Designing an antibody against a Micrococcales RNA 2',3'-cyclic phosphodiesterase

The target is RNA 2',3'-cyclic phosphodiesterase from Micrococcales: MRLFAAIRPPAPVLAHLGAATTALRLGAGAPLRWVPVEQQHVTVAFFGELPDGAASDLQDPLARLVAGFAPLELRLRGAGEFAGRSLWVGVADGGTADGGAGGGGAATGAHARADDLARLLALMAAADDLPDAQVRERRRAHLSVARHSRRAADVDLGGLARVLSVYSGPAWVADSVELVSSRLGAGPGGGPLHEVIDTYPLRGYDA

The starting antibody Fv, numbered sequentially along each chain: VH: EVQLVESGGGLVKPGGSLKLSCAASGFTQIDYSQSWVRQTPEKRLELVAHISGYGGRTYYPDTVKGRFTISRDNAKNTLYLQMSSLKSEDTAMYYCTRGKWASWYMDYWGQGTTLTVSS VL: DIVMTQSHKFMSTSVGDRVSITCKASQDVGKYVAWYQQRPGQSPKLLIYSASNRFTGVPDRFTGSGSGTDFTFTISSVQAEDLAVYYCQQYNSKPLTFGGGTKLEIK

Computed backbone of the complex, before any changes:
């Protein structure tokens, strides 16, 4: 069983991203394997292949870890690529870009609101310290939108990433983390099949 | 270094009770699963109880479910097996083991303690 | 429960020989098989995990292979100290189950 923990952006956020990628999906990026919207996510931790019974042993430690973090205000922003293998959009703080209400109603407590991207990265780092979690070479919060395929041998992923580099999506509040199983070859078009095993609230029980 | 030292084995009559202990050292118990594995006189190895690391979830095979209880005192670094309603087929060498939290191969084994159930 | 079957209860060999011990699972267990050595009068000791990964300090002559239902443990050049019983174990599903053991005798 292939397992990972993730944050899923809400449908309006993913629809906004989908509109921004339409020209690429219909144009120069058409040969790429575009990630279905229901599989788009921000990975918090990757466990890889574990025994089928392992999910039950991950539930309590994931729930406790995740409960220690408050909900995160995030947005999708910018883009890049990983060594010609995948095209992704980045994650940024959600609350600092919108000054519309003139500071009224915003949660401006000095320590509680400062760096929600930094808190996401801290959650990811803490999750990498769980037993059997795979430590990532680089810890970058991102959402993959397309993957290289044999049909896409001539696609310039760097060029597509530069086109998307100006992307800035709407803010959302991430209030939960999901434990997800992935079965290769069992999904739409012979891709992976993702199934949510459990959902853990971000509660902010930090002392 | 990692050490697991069992104690509390002995001779018990059928229907009796006994509590085994395993003193653990050299690791943080909540980061690991632990199990009791028995070896019968025929040299067969059988899991009899399992406790997960963080969270303390327990598992028992049907052969001992309801008769055996695994527990752990992390402050004392001690694993326990409470056995009741003992049968002659429970006669074995009992090993305390440590496993990976989510991958349950047993990387360290104690020396064992013997239980004999005989009238 | 997943039954792990070691078809040979006993095997006889000589120092320097190559020997292979087999283990068959009653269901697909992926790569989640471990191999243990139990020398006379000692507790079991982990040699191989994830079907083919040697545990720390285990000599290179001990290897494992297989996935799914069929697994093999090989000693490439048997040493006198390899006199022991060898057990396979699946850890894909609870209860964790062991093979019946294969006793290796050195001539």
């Amino acid at each position: 069983m292939r397992l990972f923990a993730a944050i899923r952006p809400p449908a309006p956020v993913l629809a906004h991203l989908g509109a921004a990628t339409t020209a690429l999906r219909l144009g120069a990026g058409a040969p790429l394997r575009w990630v279905p919207v229901e599989q788009q996510h921000v990975t918090v931790a990757f466990f890889g292949e574990l025994p089928d019974g392992a999910a039950s042993d991950l539930q309590d430690p994931l729930a406790r870890l995740v409960a220690g973090f408050a909900p995160l205000e995030l947005r999708l922003r910018g883009a890049g690529e990983f060594a010609g293998r995948s095209l992704w959009v980045g994650v940024a703080d959600g609350g600092t870009a919108d000054g519309g209400a003139g500071g009224g109603g915003a949660a401006t407590g000095a320590h509680a609101r400062a760096d929600d991207l930094a808190r996401l990265l801290a959650l990811m780092a803490a999750a990498d310290d769980l037993p059997d979690a795979q430590v990532r070479e680089r810890r970058r919060a991102h959402l993959s939108v397309a993957r290289h395929s044999r049909r896409a041998a001539d696609v310039d992923l760097g060029g597509l990433a530069r086109v998307l580099s100006v992307y800035s999506g709407p803010a959302w509040v991430a209030d939960s983390v999901e434990l997800v199983s992935s079965r290769l070859g069992a999904g739409p078009g012979g891709g992976p099949l993702h199934e949510v095993i459990d959902t853990y609230p971000l509660r902010g029980y930090d002392a | 270094e990692v050490q697991l030292v069992e104690s509390g084995g002995g001779l018990v009559k059928p229907g009796g009770s006994l509590k085994l202990s395993c003193a653990a050292s050299g690791f943080t118990q909540i980061d690991y699963s632990q199990s009791w594995v028995r070896q019968t006189p025929e040299k067969r190895l059988e899991l009899v109880a399992h406790i997960s690391g963080y969270g303390g979830r327990t598992y028992y095979p049907d052969t001992v479910k309801g008769r055996f209880t695994i527990s752990r005192d992390n402050a004392k670094n001690t694993l326990y097996l409470q056995m009741s309603s003992l049968k002659s087929e429970d006669t074995a060498m009992y090993y305390c083991t440590r496993g990976k939290w989510a991958s349950w191969y047993m990387d360290y084994w104690g020396q064992g303690t013997t239980l004999t159930v005989s009238s | 429960d997943i039954v792990m079957t070691q078809s040979h209860k006993f095997m006889s060999t000589s120092v320097g020989d190559r020997v292979s011990i087999t283990c068959k699972a009653s269901q697909d267990v992926g790569k989640y098989v471990a191999w243990y050595q139990q020398r006379p009068g000692q507790s079991p000791k982990l040699l191989i995990y994830s079907a083919s990964n040697r545990f720390t300090g285990v000599p290179d002559r001990f290897t494992g292979s297989g996935s799914g239902t069929d697994f093999t443990f090989t000693i490439s050049s048997v040493q006198a100290e390899d006199l022991a019983v060898y057990y396979c174990q699946q850890y894909n599903s609870k209860p964790l189950t062991f093979g019946g053991g294969t006793k290796l005798e050195i001539k």

Every structure and every effect on binding described here is predicted by computation rather than measured.

1. With the starting design as the reference, what follows from mutating heavy aspartate 31 to arginine and heavy tyrosine 54 to leucine? Result: Predicted affinity falls. In the reference, heavy Tyr54 in CDR-H2 rests against the target's helical Pro61 and Arg64, while heavy Asp31 in CDR-H1 grazes target Pro131. The candidate cannot be placed reliably on the target, and the loss cannot be assigned to either mutation.

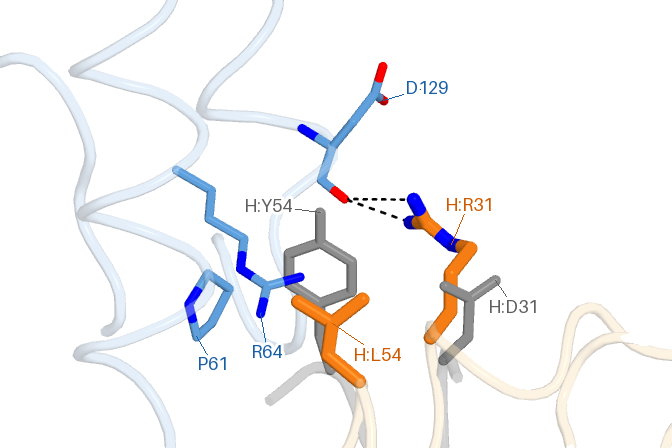
Heavy tyrosine 54 to leucine and aspartate 31 to arginine, with old side chains gray, new ones orange and target Pro61, Arg64 and Asp129 blue. Here and below, any dashes link polar atoms that lie close in one sampled model; the discussion ignores those that don't recur across predictions.

2. How does heavy tyrosine 54 to isoleucine fare alongside light asparagine 92 to leucine? Result: The candidate underperforms in silico. Light Asn92 in CDR-L3 hydrogen-bonds to the backbone of target Asp52, and its own backbone bonds to that of Gly53. Leucine has no polar side-chain group to offer, which may matter, but heavy 54 changes too and no dependable pose emerges.

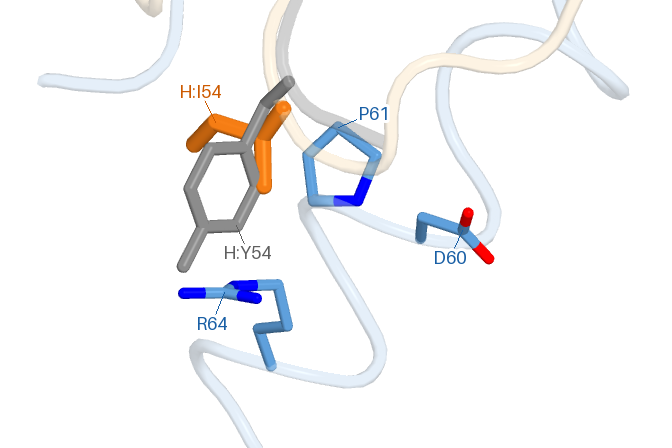
Heavy tyrosine 54 to isoleucine, with target Asp60, Pro61 and Arg64.

3. What does heavy tryptophan 101 to phenylalanine do? Result: It is predicted to impair binding. Heavy Trp101 in CDR-H3 lies against target Pro61, Leu130 and Pro131 and hydrogen-bonds to the backbone of Asp57. Phenylalanine lacks the ring NH and may fit this nonpolar patch poorly, though its placement is too uncertain to tell.

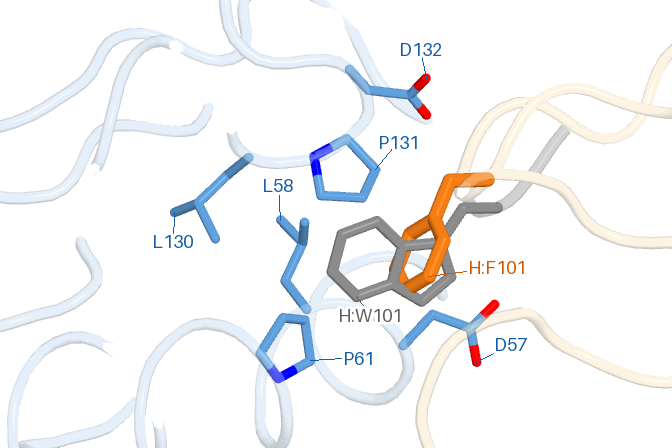
Heavy tryptophan 101 to phenylalanine, with target Asp57, Leu58, Pro61, Leu130, Pro131 and Asp132.

4. What happens with light tyrosine 32 to asparagine plus light asparagine 92 to arginine? Result: Predicted affinity is about unchanged, and the reference stays. Light Tyr32 in CDR-L1 covers target Leu50 and Pro51 and hydrogen-bonds to the Leu50 backbone, whereas asparagine keeps only the Pro51 contact. Light Arg92 forms salt bridges with target Glu49 and Asp52. These may offset the lost packing, some of which occurs in CDR-H3.

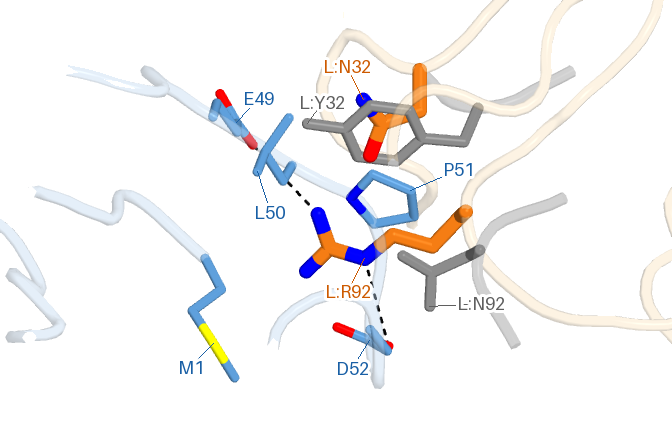
Light asparagine 92 to arginine and tyrosine 32 to asparagine, with target Glu49, Leu50, Pro51 and Asp52.

5. What is the effect of heavy glycine 55 to methionine? Result: The calculation disfavors it. Heavy Gly55 in CDR-H2 only brushes target Asp60, and the candidate has no well-defined pose. The loop may need glycine's backbone freedom or lack room for a side chain.

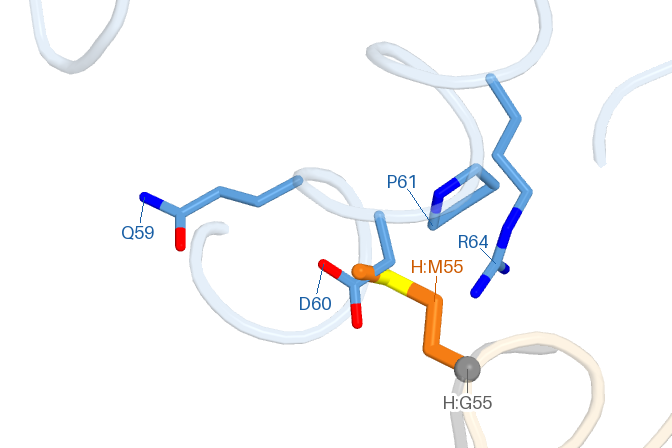
Heavy glycine 55 to methionine, laid onto the earlier design's pose, with target Gln59, Asp60, Pro61 and Arg64.

6. How does the calculation treat heavy tyrosine 54 to tryptophan with light tyrosine 91 to serine? Result: Predicted affinity decreases. Both tyrosines lean on target prolines, heavy Tyr54 on Pro61 and light Tyr91 on Pro51, a pairing that commonly suits aromatic rings. One ring grows and the other disappears. Either change could be responsible, and the new contacts are unresolved.

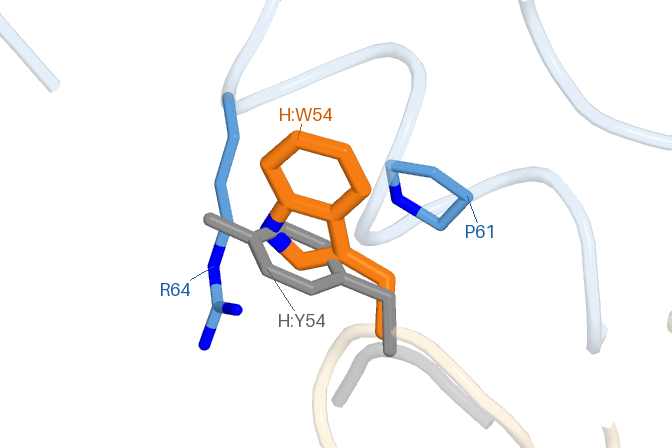
Heavy tyrosine 54 to tryptophan, with target Pro61 and Arg64.

7. What comes of heavy serine 103 to lysine and light asparagine 92 to isoleucine? Result: The pair is predicted to impair binding. Heavy Ser103 in CDR-H3 sits at the edge of contact with target Leu50, Pro51 and Asp132. Lysine brings a charge to this partly nonpolar spot, while isoleucine removes light 92's polar group beside target Asp52. Without a trustworthy pose, the cause remains open.

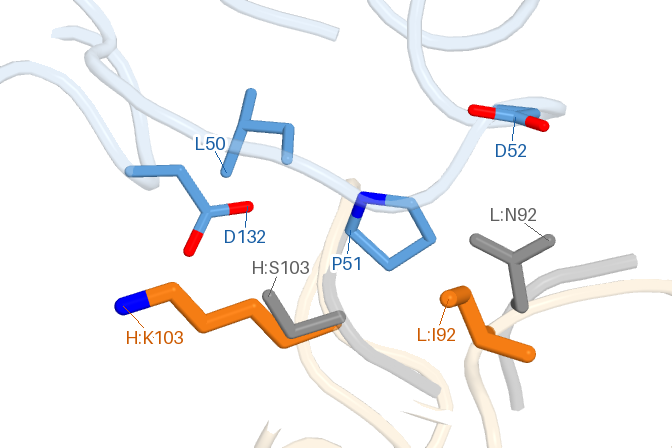
Heavy serine 103 to lysine and light asparagine 92 to isoleucine, with target Leu50, Pro51, Asp52 and Asp132.

8. How does light tyrosine 32 to arginine perform by itself? Result: It underperforms in silico. The model finds no settled arrangement for this candidate. Although target Glu49 is nearby, a flexible, charged side chain is plausibly a poor substitute for a ring over Leu50 and Pro51. Candidate 4 loses the same ring without a net cost, but has light Arg92 as possible compensation.

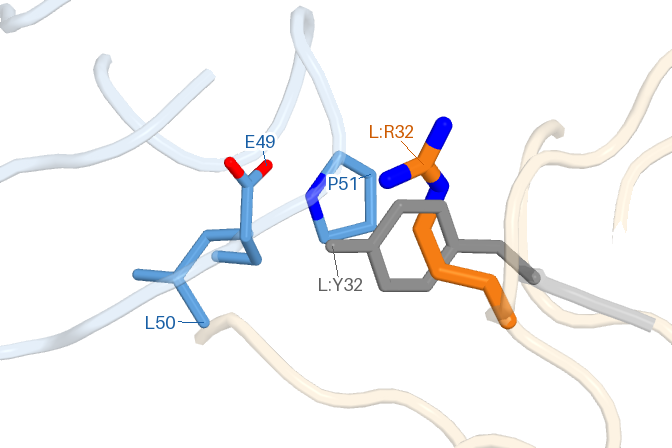
Light tyrosine 32 to arginine, with target Glu49, Leu50 and Pro51.

9. What if heavy alanine 102 goes to lysine and heavy tryptophan 104 to asparagine? Result: Predicted affinity falls sharply. Heavy Ala102 nestles against target Leu50 and Asp132, bonding to the latter through its backbone. Heavy Trp104 spreads over target Gly53, Ala54 and Asp57 and hydrogen-bonds to Asp57. Crowding the first site, stripping the second, or both may explain why this altered CDR-H3 yields no credible pose.

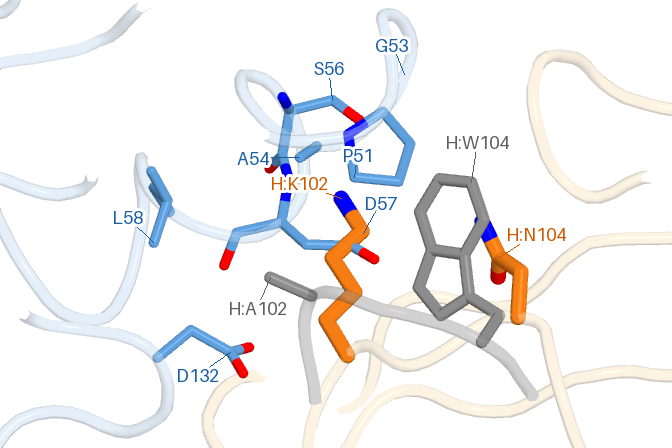
Heavy alanine 102 to lysine and tryptophan 104 to asparagine, laid onto the earlier design's pose, with target residues including Gly53, Ala54, Asp57 and Asp132.

10. What do heavy serine 52 to lysine and heavy arginine 57 to aspartate do together? Result: The calculation is roughly indifferent, so the reference stands. In CDR-H2, heavy Lys52 turns a marginal contact with target Asp57 into a salt bridge, while light Lys94 loses its bridge to that residue. Heavy 57 gives up its bridge to target Asp60 and finds no steady partner. The charge pairing looks rearranged rather than strengthened.

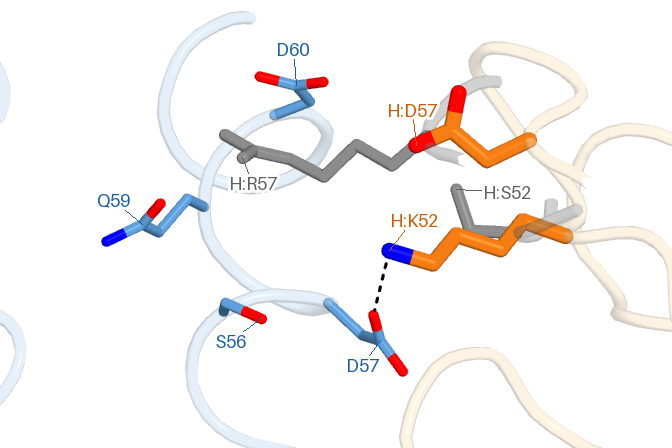
Heavy arginine 57 to aspartate and serine 52 to lysine, with target Ser56, Asp57, Gln59 and Asp60.

11. How do light tyrosine 91 to tryptophan and light asparagine 92 to proline fare? Result: They are strongly disfavored by the calculation. Proline has no backbone NH and restricts the loop where light Asn92 bonds to target Asp52 and Gly53. Tryptophan adds bulk where light Tyr91 meets target Pro51. Either might distort CDR-L3, but the modelled complex is too uncertain to show it.

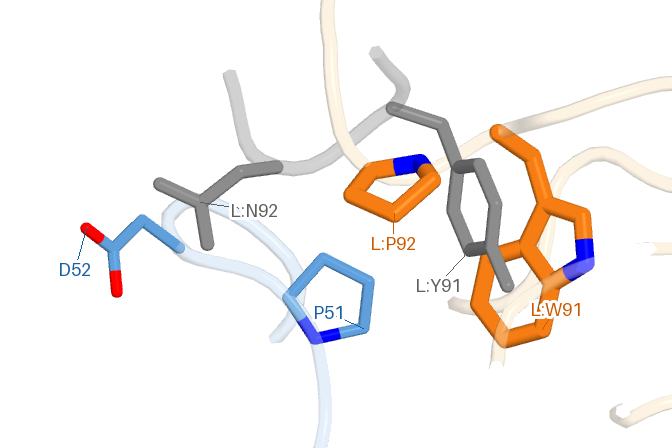
Light asparagine 92 to proline and tyrosine 91 to tryptophan, with target Pro51 and Asp52.

12. What follows from heavy arginine 57 to lysine with heavy serine 103 to glutamine? Result: Predicted affinity rises, and this candidate becomes the reference. Heavy 57 trades its salt bridge with target Asp60 for a hydrogen bond to the Ser56 backbone. Heavy Gln103, longer than serine and uncharged, settles against target Leu50. Heavy Lys100 also gains packing with target Asp132, and heavy Trp101 with Asp57 and Leu58. A snugger CDR-H3 is a plausible cause, though neither mutation is tested alone.

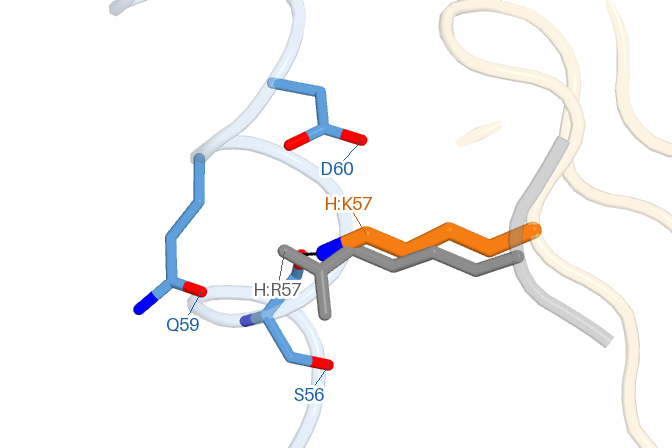
Heavy arginine 57 to lysine, with target Ser56, Gln59 and Asp60.

13. What does heavy glycine 55 to glutamate do to this reference? Result: Predicted affinity decreases steeply. The glycine skims target Asp60 and Arg64, and the candidate cannot be positioned with confidence. Repulsion from Asp60 might contribute, but neutral methionine is also disfavored here, which points toward a need for glycine's small size or flexibility.

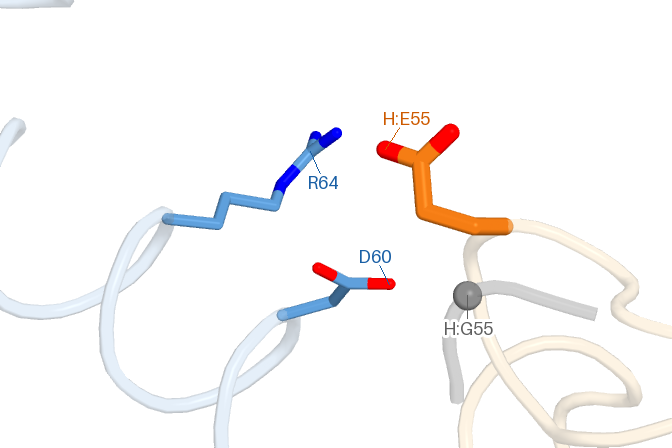
Heavy glycine 55 to glutamate, with target Asp60 and Arg64.

14. How does heavy tryptophan 101 to leucine compare? Result: It outperforms the reference in silico and replaces it. Tryptophan contacts target Asp57, Leu58, Pro61 and Pro131; leucine keeps Pro61 and adds a backbone hydrogen bond to Asp132. Nearby, heavy Asp31 gains a salt bridge with target Arg64 and heavy Tyr32 meets Pro131, although some contacts elsewhere lapse. A compact, branched side chain may let the loops seat better. Size alone is an unlikely explanation, since phenylalanine is disfavored in the starting design.

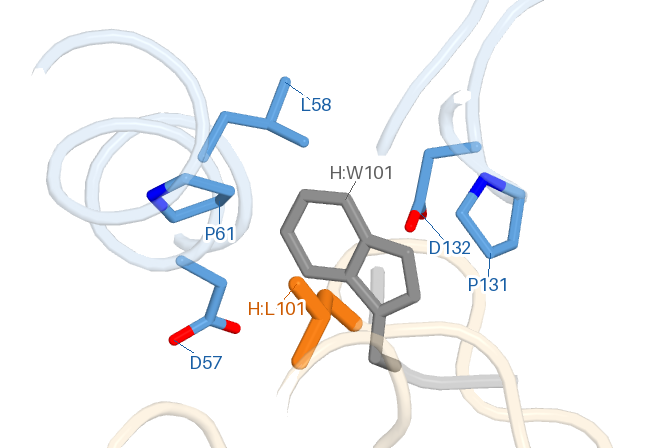
Heavy tryptophan 101 to leucine, with target Asp57, Leu58, Pro61, Pro131 and Asp132.

15. What is the outcome of heavy tyrosine 32 to threonine plus heavy serine 52 to lysine? Result: The pair is predicted to impair binding severely. Heavy Lys52 again forms a salt bridge with target Asp57, but heavy Thr32 does not maintain the tyrosine's contact with Pro131. Heavy Lys100 also loses its packing and hydrogen bond with that proline. Because Lys52 is tolerated in candidate 10, the missing ring is the likelier cause, though the backgrounds differ.

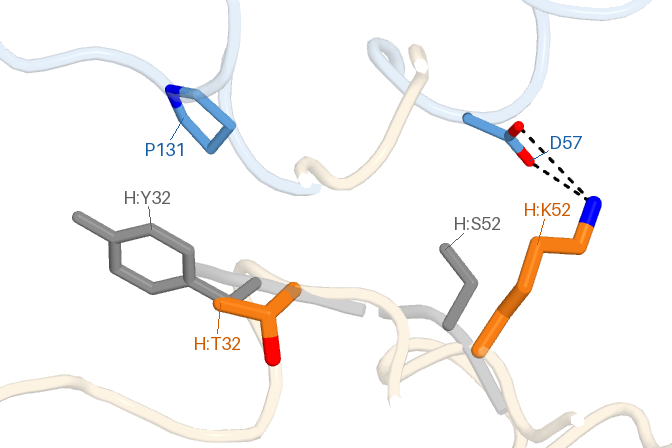
Heavy serine 52 to lysine and tyrosine 32 to threonine, with target Asp57 and Pro131.

16. What happens with heavy aspartate 31 to phenylalanine and light tyrosine 32 to phenylalanine? Result: Predicted affinity increases, and both mutations enter the reference. Heavy 31 exchanges its Arg64 salt bridge and Pro131 contact for packing on target Leu130. Light Phe32 loses the hydrogen bond to the Leu50 backbone but still covers target Glu49, Leu50 and Pro51. Heavy Leu101 gains contact with target Leu58 and Pro131. Added nonpolar packing may outweigh the lost polar bonds, though each mutation's share is unknown.

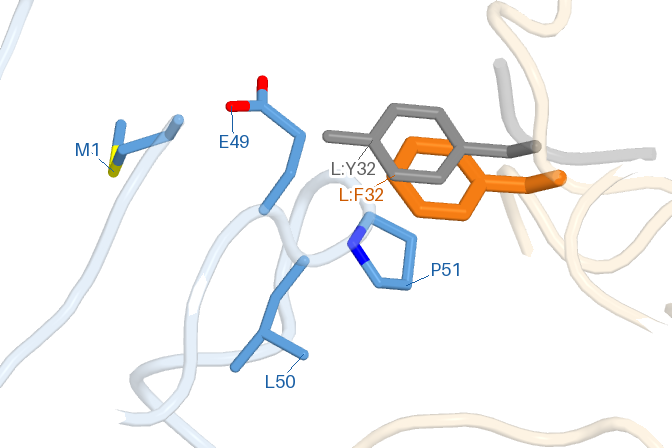
Light tyrosine 32 to phenylalanine, with target Met1, Glu49, Leu50 and Pro51.

17. How do heavy phenylalanine 31 to arginine and heavy tyrosine 54 to leucine fare? Result: Predicted affinity holds about level, and the reference is kept. Heavy Leu54 meets target Asp60, Pro61 and Arg64 just as tyrosine does, while heavy Arg31 makes only glancing contacts around Asp129 and Leu130. The same residues are disfavored in candidate 1, so the rest of the interface may now be better able to absorb them.

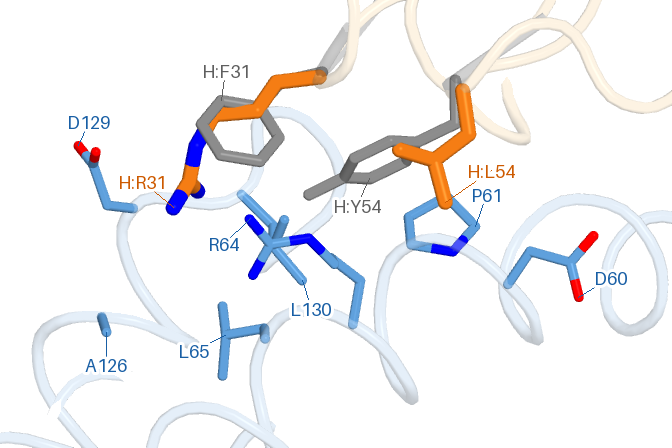
Heavy tyrosine 54 to leucine and phenylalanine 31 to arginine, with target residues including Asp60, Pro61, Arg64, Asp129 and Leu130.

The best design overall is candidate 16, which carries heavy Phe31, Lys57, Leu101 and Gln103 and light Phe32. It far outperforms the starting design in silico, and its predicted interface is moderately confident.

Its sequence: VH: EVQLVESGGGLVKPGGSLKLSCAASGFTQIFYSQSWVRQTPEKRLELVAHISGYGGKTYYPDTVKGRFTISRDNAKNTLYLQMSSLKSEDTAMYYCTRGKLAQWYMDYWGQGTTLTVSS VL: DIVMTQSHKFMSTSVGDRVSITCKASQDVGKFVAWYQQRPGQSPKLLIYSASNRFTGVPDRFTGSGSGTDFTFTISSVQAEDLAVYYCQQYNSKPLTFGGGTKLEIK

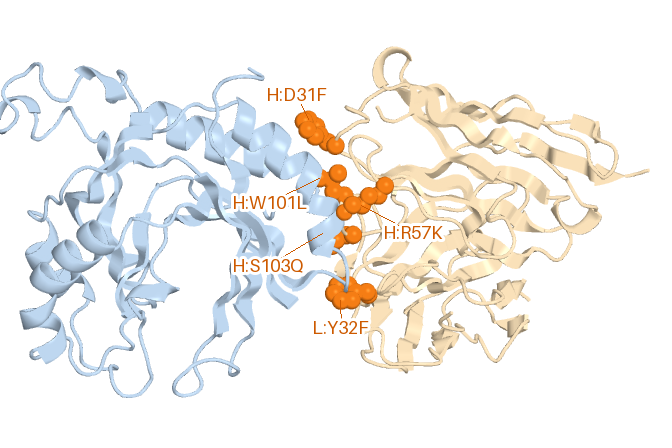
The whole final complex, with the target pale blue, the binder pale orange and side chains that differ from the start as orange spheres.

What does this target want from a binder? The predictions favor nonpolar packing across the target's Leu50 loop, the helix from Ala54 to Arg64 and the Leu130 loop, with CDR-H3 at the center. There, heavy Leu101 fits among target Leu58, Pro61, Leu130 and Pro131, small heavy Ala102 meets Ala54 and Leu58, and uncharged heavy Gln103 reaches Leu50. All three bond to target Asp132 through their backbones. Heavy Lys100 holds target Pro131, and heavy Trp104 supplies a broad ring and a hydrogen bond to Asp57.

Around this core, the favored design sets aromatic rings at heavy 32 against target Pro131, light 32 against Leu50 and Pro51, heavy 31 against Leu130 and heavy 54 against Pro61, although the last two can be replaced together at little predicted cost. Heavy Lys57 bonds to the target's Ser56 backbone, and light Lys94 pairs with Asp57.

The predictions argue against methionine or glutamate in place of heavy Gly55, phenylalanine at heavy 101 and arginine at light 32. On evidence from paired mutations only, they also discourage shrinking heavy Tyr32 or Trp104, enlarging heavy Ala102, replacing light Tyr91 and making light 92 nonpolar. Although the site is rich in acidic residues, candidates that add salt bridges to them show no net predicted gain, so the calculation favors close fit over extra charge.